The target is an HPt domain-containing protein from Burkholderiales.

Target sequence: MKQFFHTLTGLQGGIGLYKEGIDEFLLSHGYPRYKEEVEAIRDGLEDLGLYEVVRGAIDRSEVLVREGQFEEAEMLVLEANRKLSKASGVDDDLRRLYKSAND

Starting minibinder sequence: SEKEEYKEILYLLLEEYGDDFDDESKDYLRENIDNLSPKSLRILVEFGKDDPSFLKSAFLFAISKKVSLDKAASVMVRQYRRVFDQ

Computed backbone of the complex, before any changes:
Amino acid sequence: MKQFFHTLTGLQGGIGLYKEGIDEFLLSHGYPRYKEEVEAIRDGLEDLGLYEVVRGAIDRSEVLVREGQFEEAEMLVLEANRKLSKASGVDDDLRRLYKSAND
Amino acid sequence: SEKEEYKEILYLLLEEYGDDFDDESKDYLRENIDNLSPKSLRILVEFGKDDPSFLKSAFLFAISKKVSLDKAASVMVRQYRRVFDQ
């Protein structure tokens, strides 16, 4: 579950870079990989009641990226990742990393 | 020193990922590790020690998006802030 949390965080940042013309491979390589990873942990996500939310955010954000609606795409992924971070139990470690990075 | 110890840790983890990256990508990552800012080096090592998947994701981010590892760490930390700003 922690690995997939980082994958979604990378997708959040990748959409922003794609908007800026930097992440050339988001659609051709990124999204196919994200879909493979979510299916690999499907049973775990279903146990948490999160599969439909997470898979839906990936699928819908891809559509929005292709349509050039990058802010909406980022927000879908962010909301899904917020739910995942709470369910995964990594919140305290990640809050510590966030505070360290702002020193 | 702590800086050289942290660099050695990242080099070892990069070699542990051996088959995940080709030689060009590993060379690129080695150069980026050598040039990391002290802040990014600490972030990558300290979070990567407790969560190896974070470090692998940062390496992949830098390679796949053709940005420095320093930039990759910065971008990922910024996105973590958004996750916790509710």

All structures and binding outcomes here come from computational prediction, and none has been measured in an experiment.

## Mutant 1: I43→R and F47→I

What happens when the binder's third helix takes both I43→R and F47→I?

Result: Predicted affinity is essentially unchanged. I43 has no consistent partner, and R43 only grazes target A101. Position 47 trades target L97 for Y98 and A101. Binder D51, F54 and R81 also pick up contacts, to no net benefit, so the starting design remains the template.

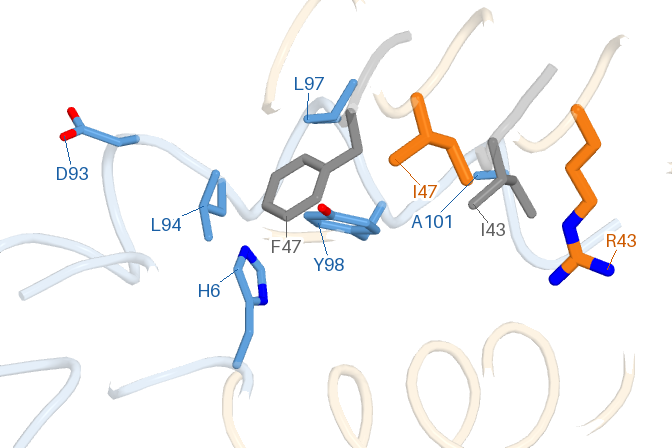
F47→I and I43→R near target L97, Y98 and A101, with old side chains in gray, new ones in orange and target residues in blue. In every panel, a dashed line is a polar contact in that particular model; the discussion ignores those that don't recur across predictions.

## Mutant 2: F47→M

How does the binder fare with F47→M alone?

Result: The mutation is predicted to be tolerated, with no gain. Flexible methionine keeps the contact with target L97 and also reaches Y98 and A101, suggesting that this patch does not require an aromatic ring. The template keeps F47.

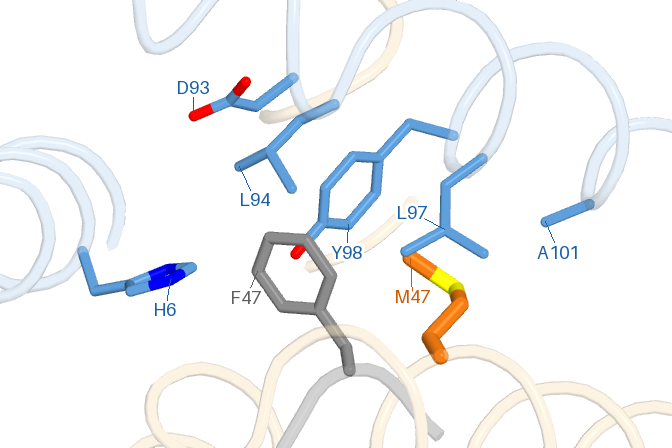
F47→M beside target L97, Y98 and A101.

## Mutant 3: I43→V and R81→Q

What about I43→V together with R81→Q, in the binder's fifth helix?

Result: Predicted binding holds level. Like isoleucine, V43 makes no lasting contact. Q81 still rests against target Y98 but hydrogen bonds to N102 instead, while binder F84 loses touch with target R95. Neither mutation is kept.

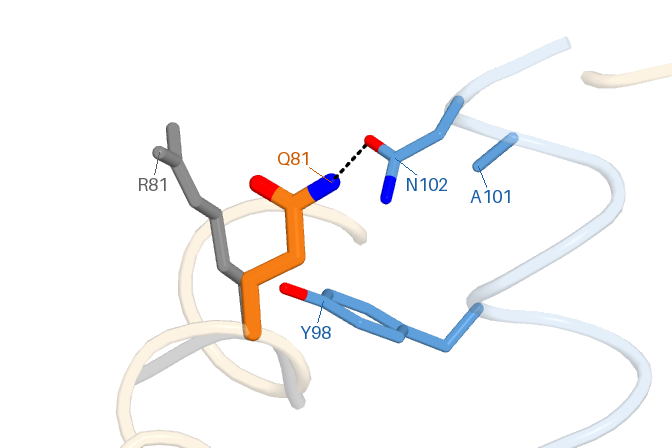
R81→Q with target Y98, A101 and N102.

## Mutant 4: V83→G

What does V83→G do near the end of the binder's fifth helix?

Result: Predicted affinity decreases sharply. V83 nestles against target F5, L78 and R82, whereas the glycine mutant cannot be placed on the target with confidence. Removing the side chain probably leaves a hydrophobic gap, and glycine may also loosen the helix. V83 stays.

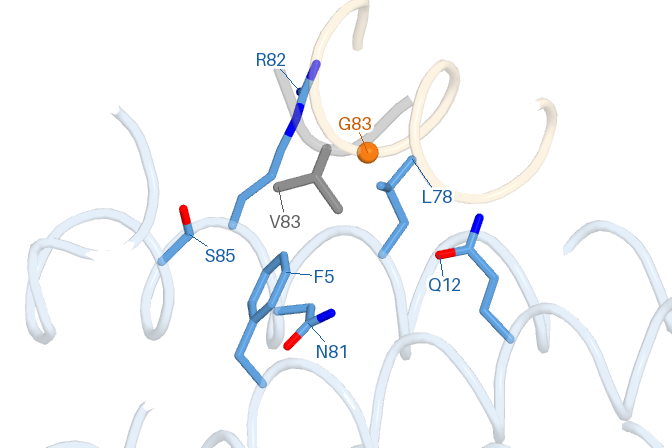
V83→G among target F5, L78 and R82.

## Mutant 5: I43→Y and V83→I

How do I43→Y and V83→I perform as a pair?

Result: This mutant is predicted to bind more tightly and becomes the template. Y43 settles against target A101, where I43 had no regular contact. I83 keeps valine's partners, target F5, L78 and R82, extends to T9 and Q12, and forms a backbone hydrogen bond with R82. Both larger side chains plausibly fill spare room, but the gain cannot be assigned to either one.

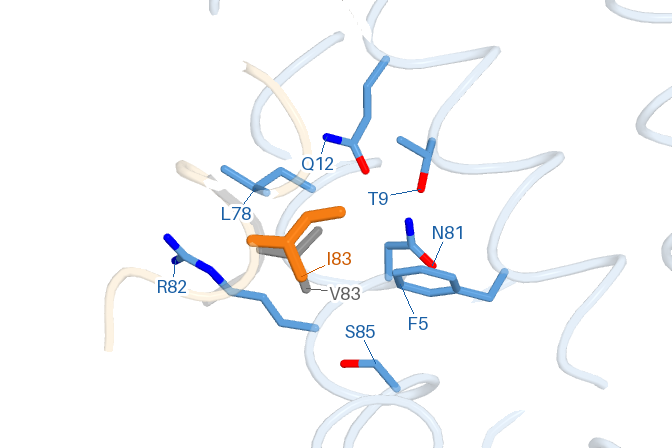
V83→I with target F5, T9, Q12, L78 and R82.

## Mutant 6: R82→A

What follows from R82→A in the binder's fifth helix?

Result: Predicted affinity is lower. Binder R82 forms a salt bridge with target E74, lies against L78 and makes a backbone hydrogen bond with the target's own R82. The alanine mutant has no reliable binding geometry, likely because a methyl group supplies neither the charge nor the reach. The arginine is retained.

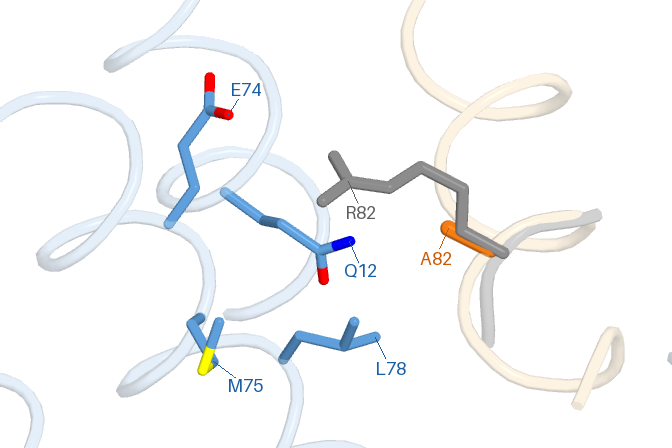
Binder R82→A near target E74 and L78.

## Mutant 7: Q79→K

How does the fifth helix respond to Q79→K?

Result: The mutation is predicted to be severely damaging. Binder Q79 fits against target T9, Q12 and G13 and hydrogen bonds to Q12. With lysine, the model finds no convincing arrangement of the complex. A positive charge may be hard to bury so close to the target helix, and Q79 remains.

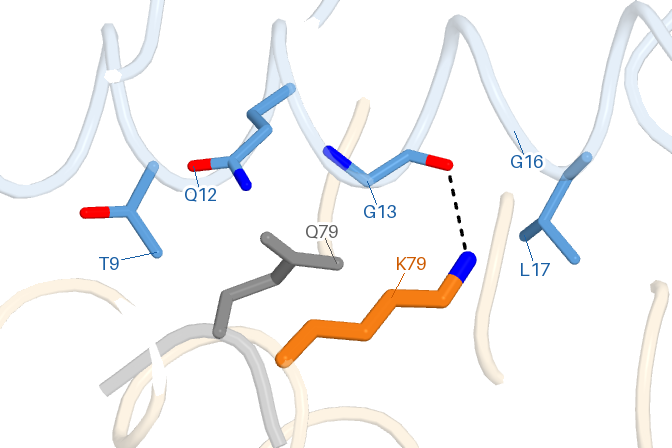
Q79→K facing target T9, Q12 and G13.

## Mutant 8: Q79→R

And what about Q79→R at the same binder position?

Result: Again, predicted affinity falls steeply, and the binder's placement is uncertain. Arginine and lysine are both long, positive and unable to accept a hydrogen bond through their side chains. The site around target Q12 seems to prefer glutamine's shorter, neutral amide, which the template keeps.

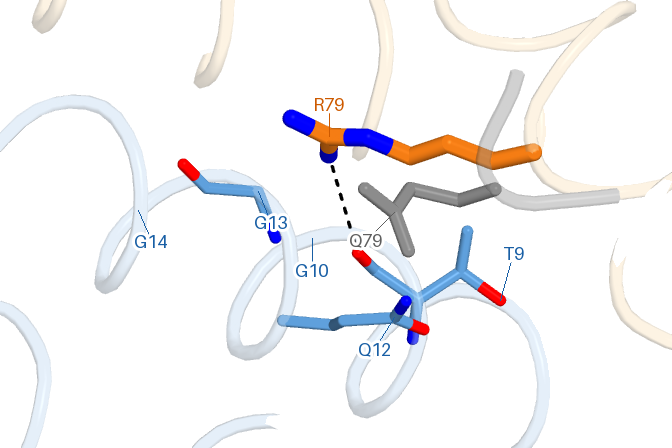
Q79→R facing target T9, Q12 and G13.

## Mutant 9: V67→Q

What is the effect of V67→Q, in the loop between the binder's fourth and fifth helices?

Result: The mutant is predicted to bind more weakly. V67 only brushes target I22, itself in a loop, while Q67 presses against it and hydrogen bonds to its backbone. These added contacts do not explain the decline. The template keeps valine.

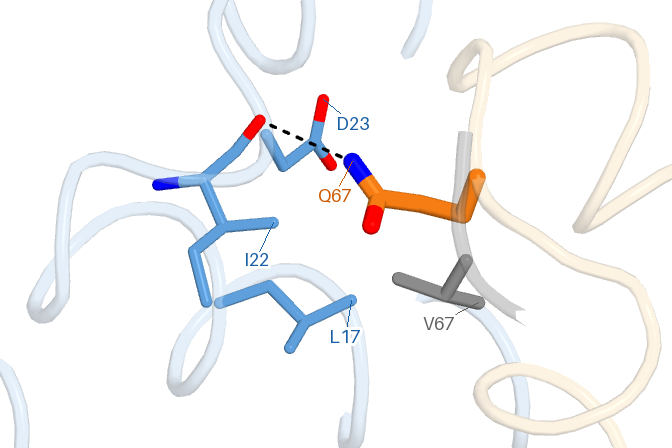
V67→Q next to target L17, I22 and D23.

## Mutant 10: F84→L

What comes of F84→L, near the binder's C-terminus?

Result: Predicted affinity barely moves. L84 keeps target D91, L94 and R95 but gives up the ring's contacts with F5 and Y98 and the backbone hydrogen bond to R95. Shifts elsewhere may compensate, including a hydrogen bond from binder Y43 to target N102 and packing of binder Y80 against target L94. F84 stays.

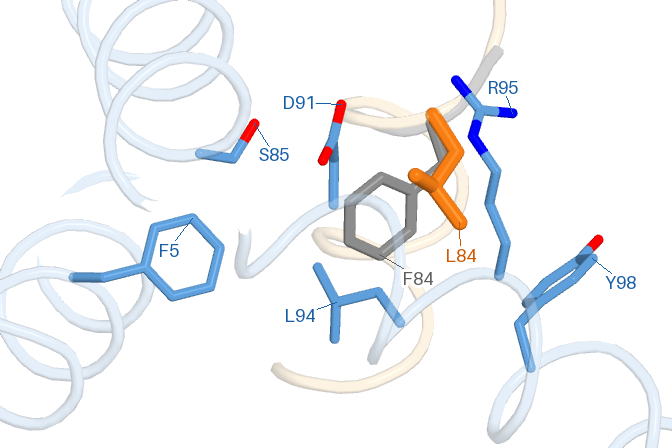
F84→L among target F5, D91, L94, R95 and Y98.

## Mutant 11: F47→L

Does F47→L make a difference in the binder's third helix?

Result: No appreciable change in affinity is predicted. In this template F47 touches target L97 and Y98, while leucine reaches only L97. Binder F84 also loses its backbone hydrogen bond to target R95. Position 47 again looks permissive toward hydrophobic side chains, and the template is unchanged.

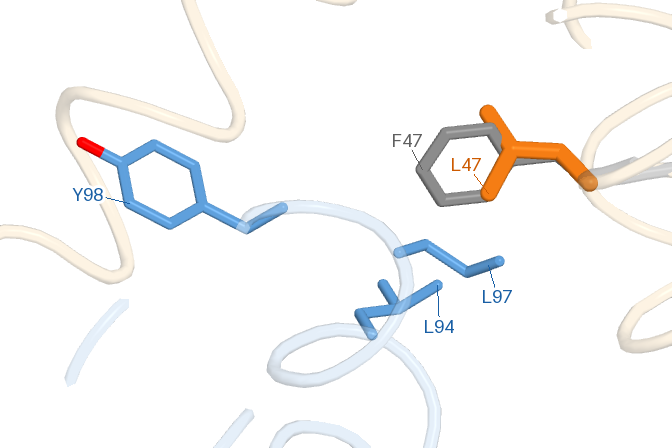
F47→L beside target L94, L97 and Y98.

## Mutant 12: R81→M

What happens with R81→M in the binder's fifth helix?

Result: The swap is predicted to be neutral and is not kept. R81 leans on target Y98 and forms a salt bridge with D103, whereas M81 simply rests against N102. Binder S57 also loses a hydrogen bond to target Q3. The salt bridge seems dispensable, perhaps because D103 is the target's last residue and may be mobile.

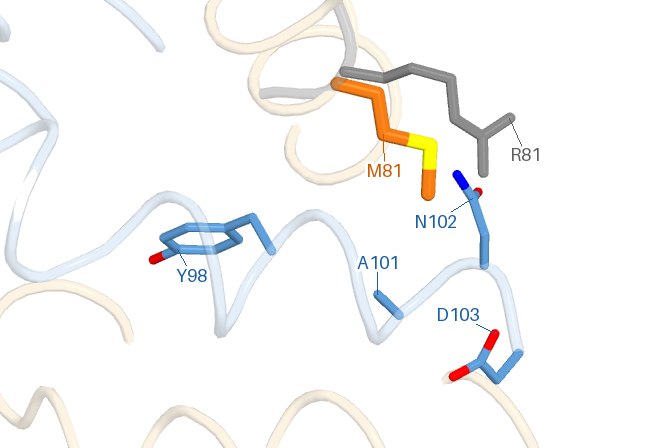
R81→M with target Y98, N102 and D103.

## Mutant 13: F61→L and I83→Y

How does the binder do with F61→L in its fourth helix and I83→Y in its fifth?

Result: Predicted affinity decreases, and the model cannot settle on a bound position. In the template, F61 covers target G10, G13 and L17, and I83 sits in the site around target F5 and L78. Leucine may cover the glycines poorly, tyrosine may be too bulky, or both. The pair is dropped.

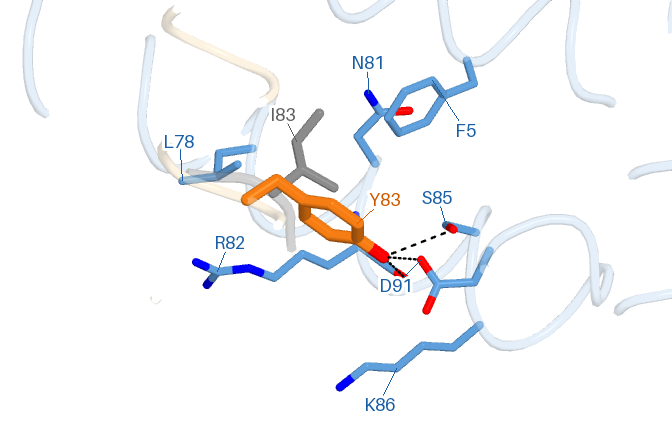
I83→Y among target F5, L78, N81 and R82.

## Mutant 14: K65→Y

What does K65→Y do in the binder's fourth helix?

Result: Predicted affinity increases, making this the new template. K65 touches target L17 and forms a salt bridge with D23. Tyrosine loses the charge pairing but still touches both, spreads onto G14, F25 and L26, and hydrogen bonds to Y34. This largely nonpolar patch appears to suit a ring with a polar tip.

Neighbors may help too: binder F61 reaches target G14, binder S64 hydrogen bonds to target R33, and binder K71 pairs with target E20.

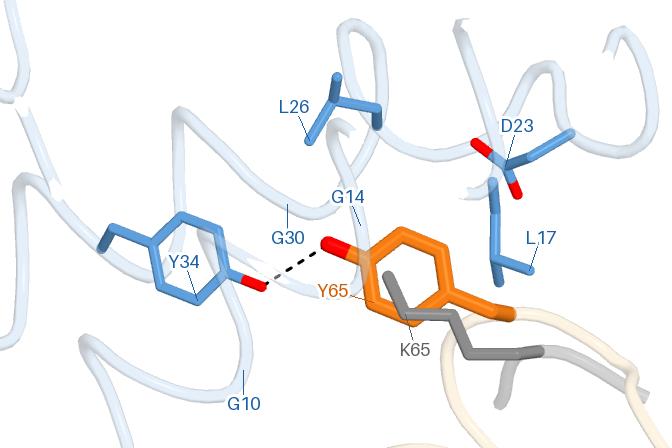
K65→Y with target G14, L17, D23, L26 and Y34.

## Mutant 15: F47→L and F54→Y

What if F47→L is combined with F54→Y, in the binder's fourth helix?

Result: Predicted affinity stays about where it was. Both positions lose contact with target Y98: L47 holds on to L97, and Y54 just skims H6. Those contacts with Y98 seem to matter little, and neither mutation is carried forward.

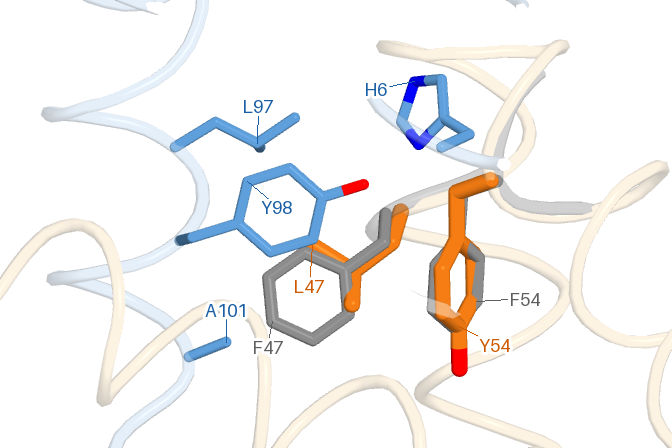
F54→Y and F47→L near target H6, L97 and Y98.

## Mutant 16: M76→F

How does M76→F play out in the binder's fifth helix?

Result: The mutant is predicted to bind much more tightly and becomes the template. Both side chains touch target T9 and G10, so the contacts alone do not explain the gain. A flat, rigid ring may fit better over the surface that glycine leaves open.

The surroundings also shift. Binder S53, F54 and Q79 gain contact with target Q3, H6 and T9, respectively, while binder D50 and D51 lose contacts with target L94, L97 and Y98.

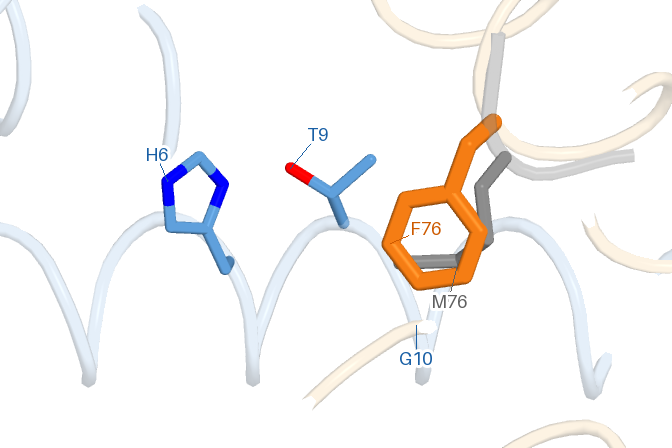
M76→F against target H6, T9 and G10.

## What this target wants

The best design carries I43→Y, K65→Y, M76→F and V83→I. Its interface is modelled with confidence, and its predicted affinity is far higher than the starting design's.

Final sequence: SEKEEYKEILYLLLEEYGDDFDDESKDYLRENIDNLSPKSLRYLVEFGKDDPSFLKSAFLFAISYKVSLDKAASVFVRQYRRIFDQ

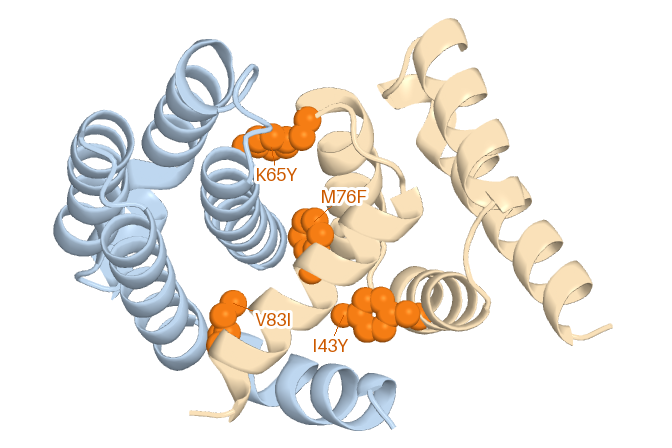
The final complex, with the target in pale blue, the binder in pale orange and side chains that differ from the start as orange spheres.

The predictions favor aromatic side chains along the target's glycine-rich first helix. Binder F76 covers target T9 and G10, and binder Y65 spans target G14, L17, F25 and L26 while hydrogen bonding to Y34. Binder F61 and Y80 also line this helix, though neither was tested alone.

On the binder's fifth helix, the predictions favor a neutral glutamine at 79 for target Q12, an arginine at 82 for target E74, and a medium-sized branched hydrophobic residue at 83 for target F5. Binder positions facing the target's C-terminal end are more forgiving: 47 accepts several hydrophobic residues, 81 needs no charge, and 84 tolerates leucine. Y43 also sits here, though its benefit was never separated from that of I83.

The changes to avoid in the binder, by these predictions, are lysine or arginine at 79, glycine at 83, alanine at 82, glutamine at 67, and the combination of L61 with Y83.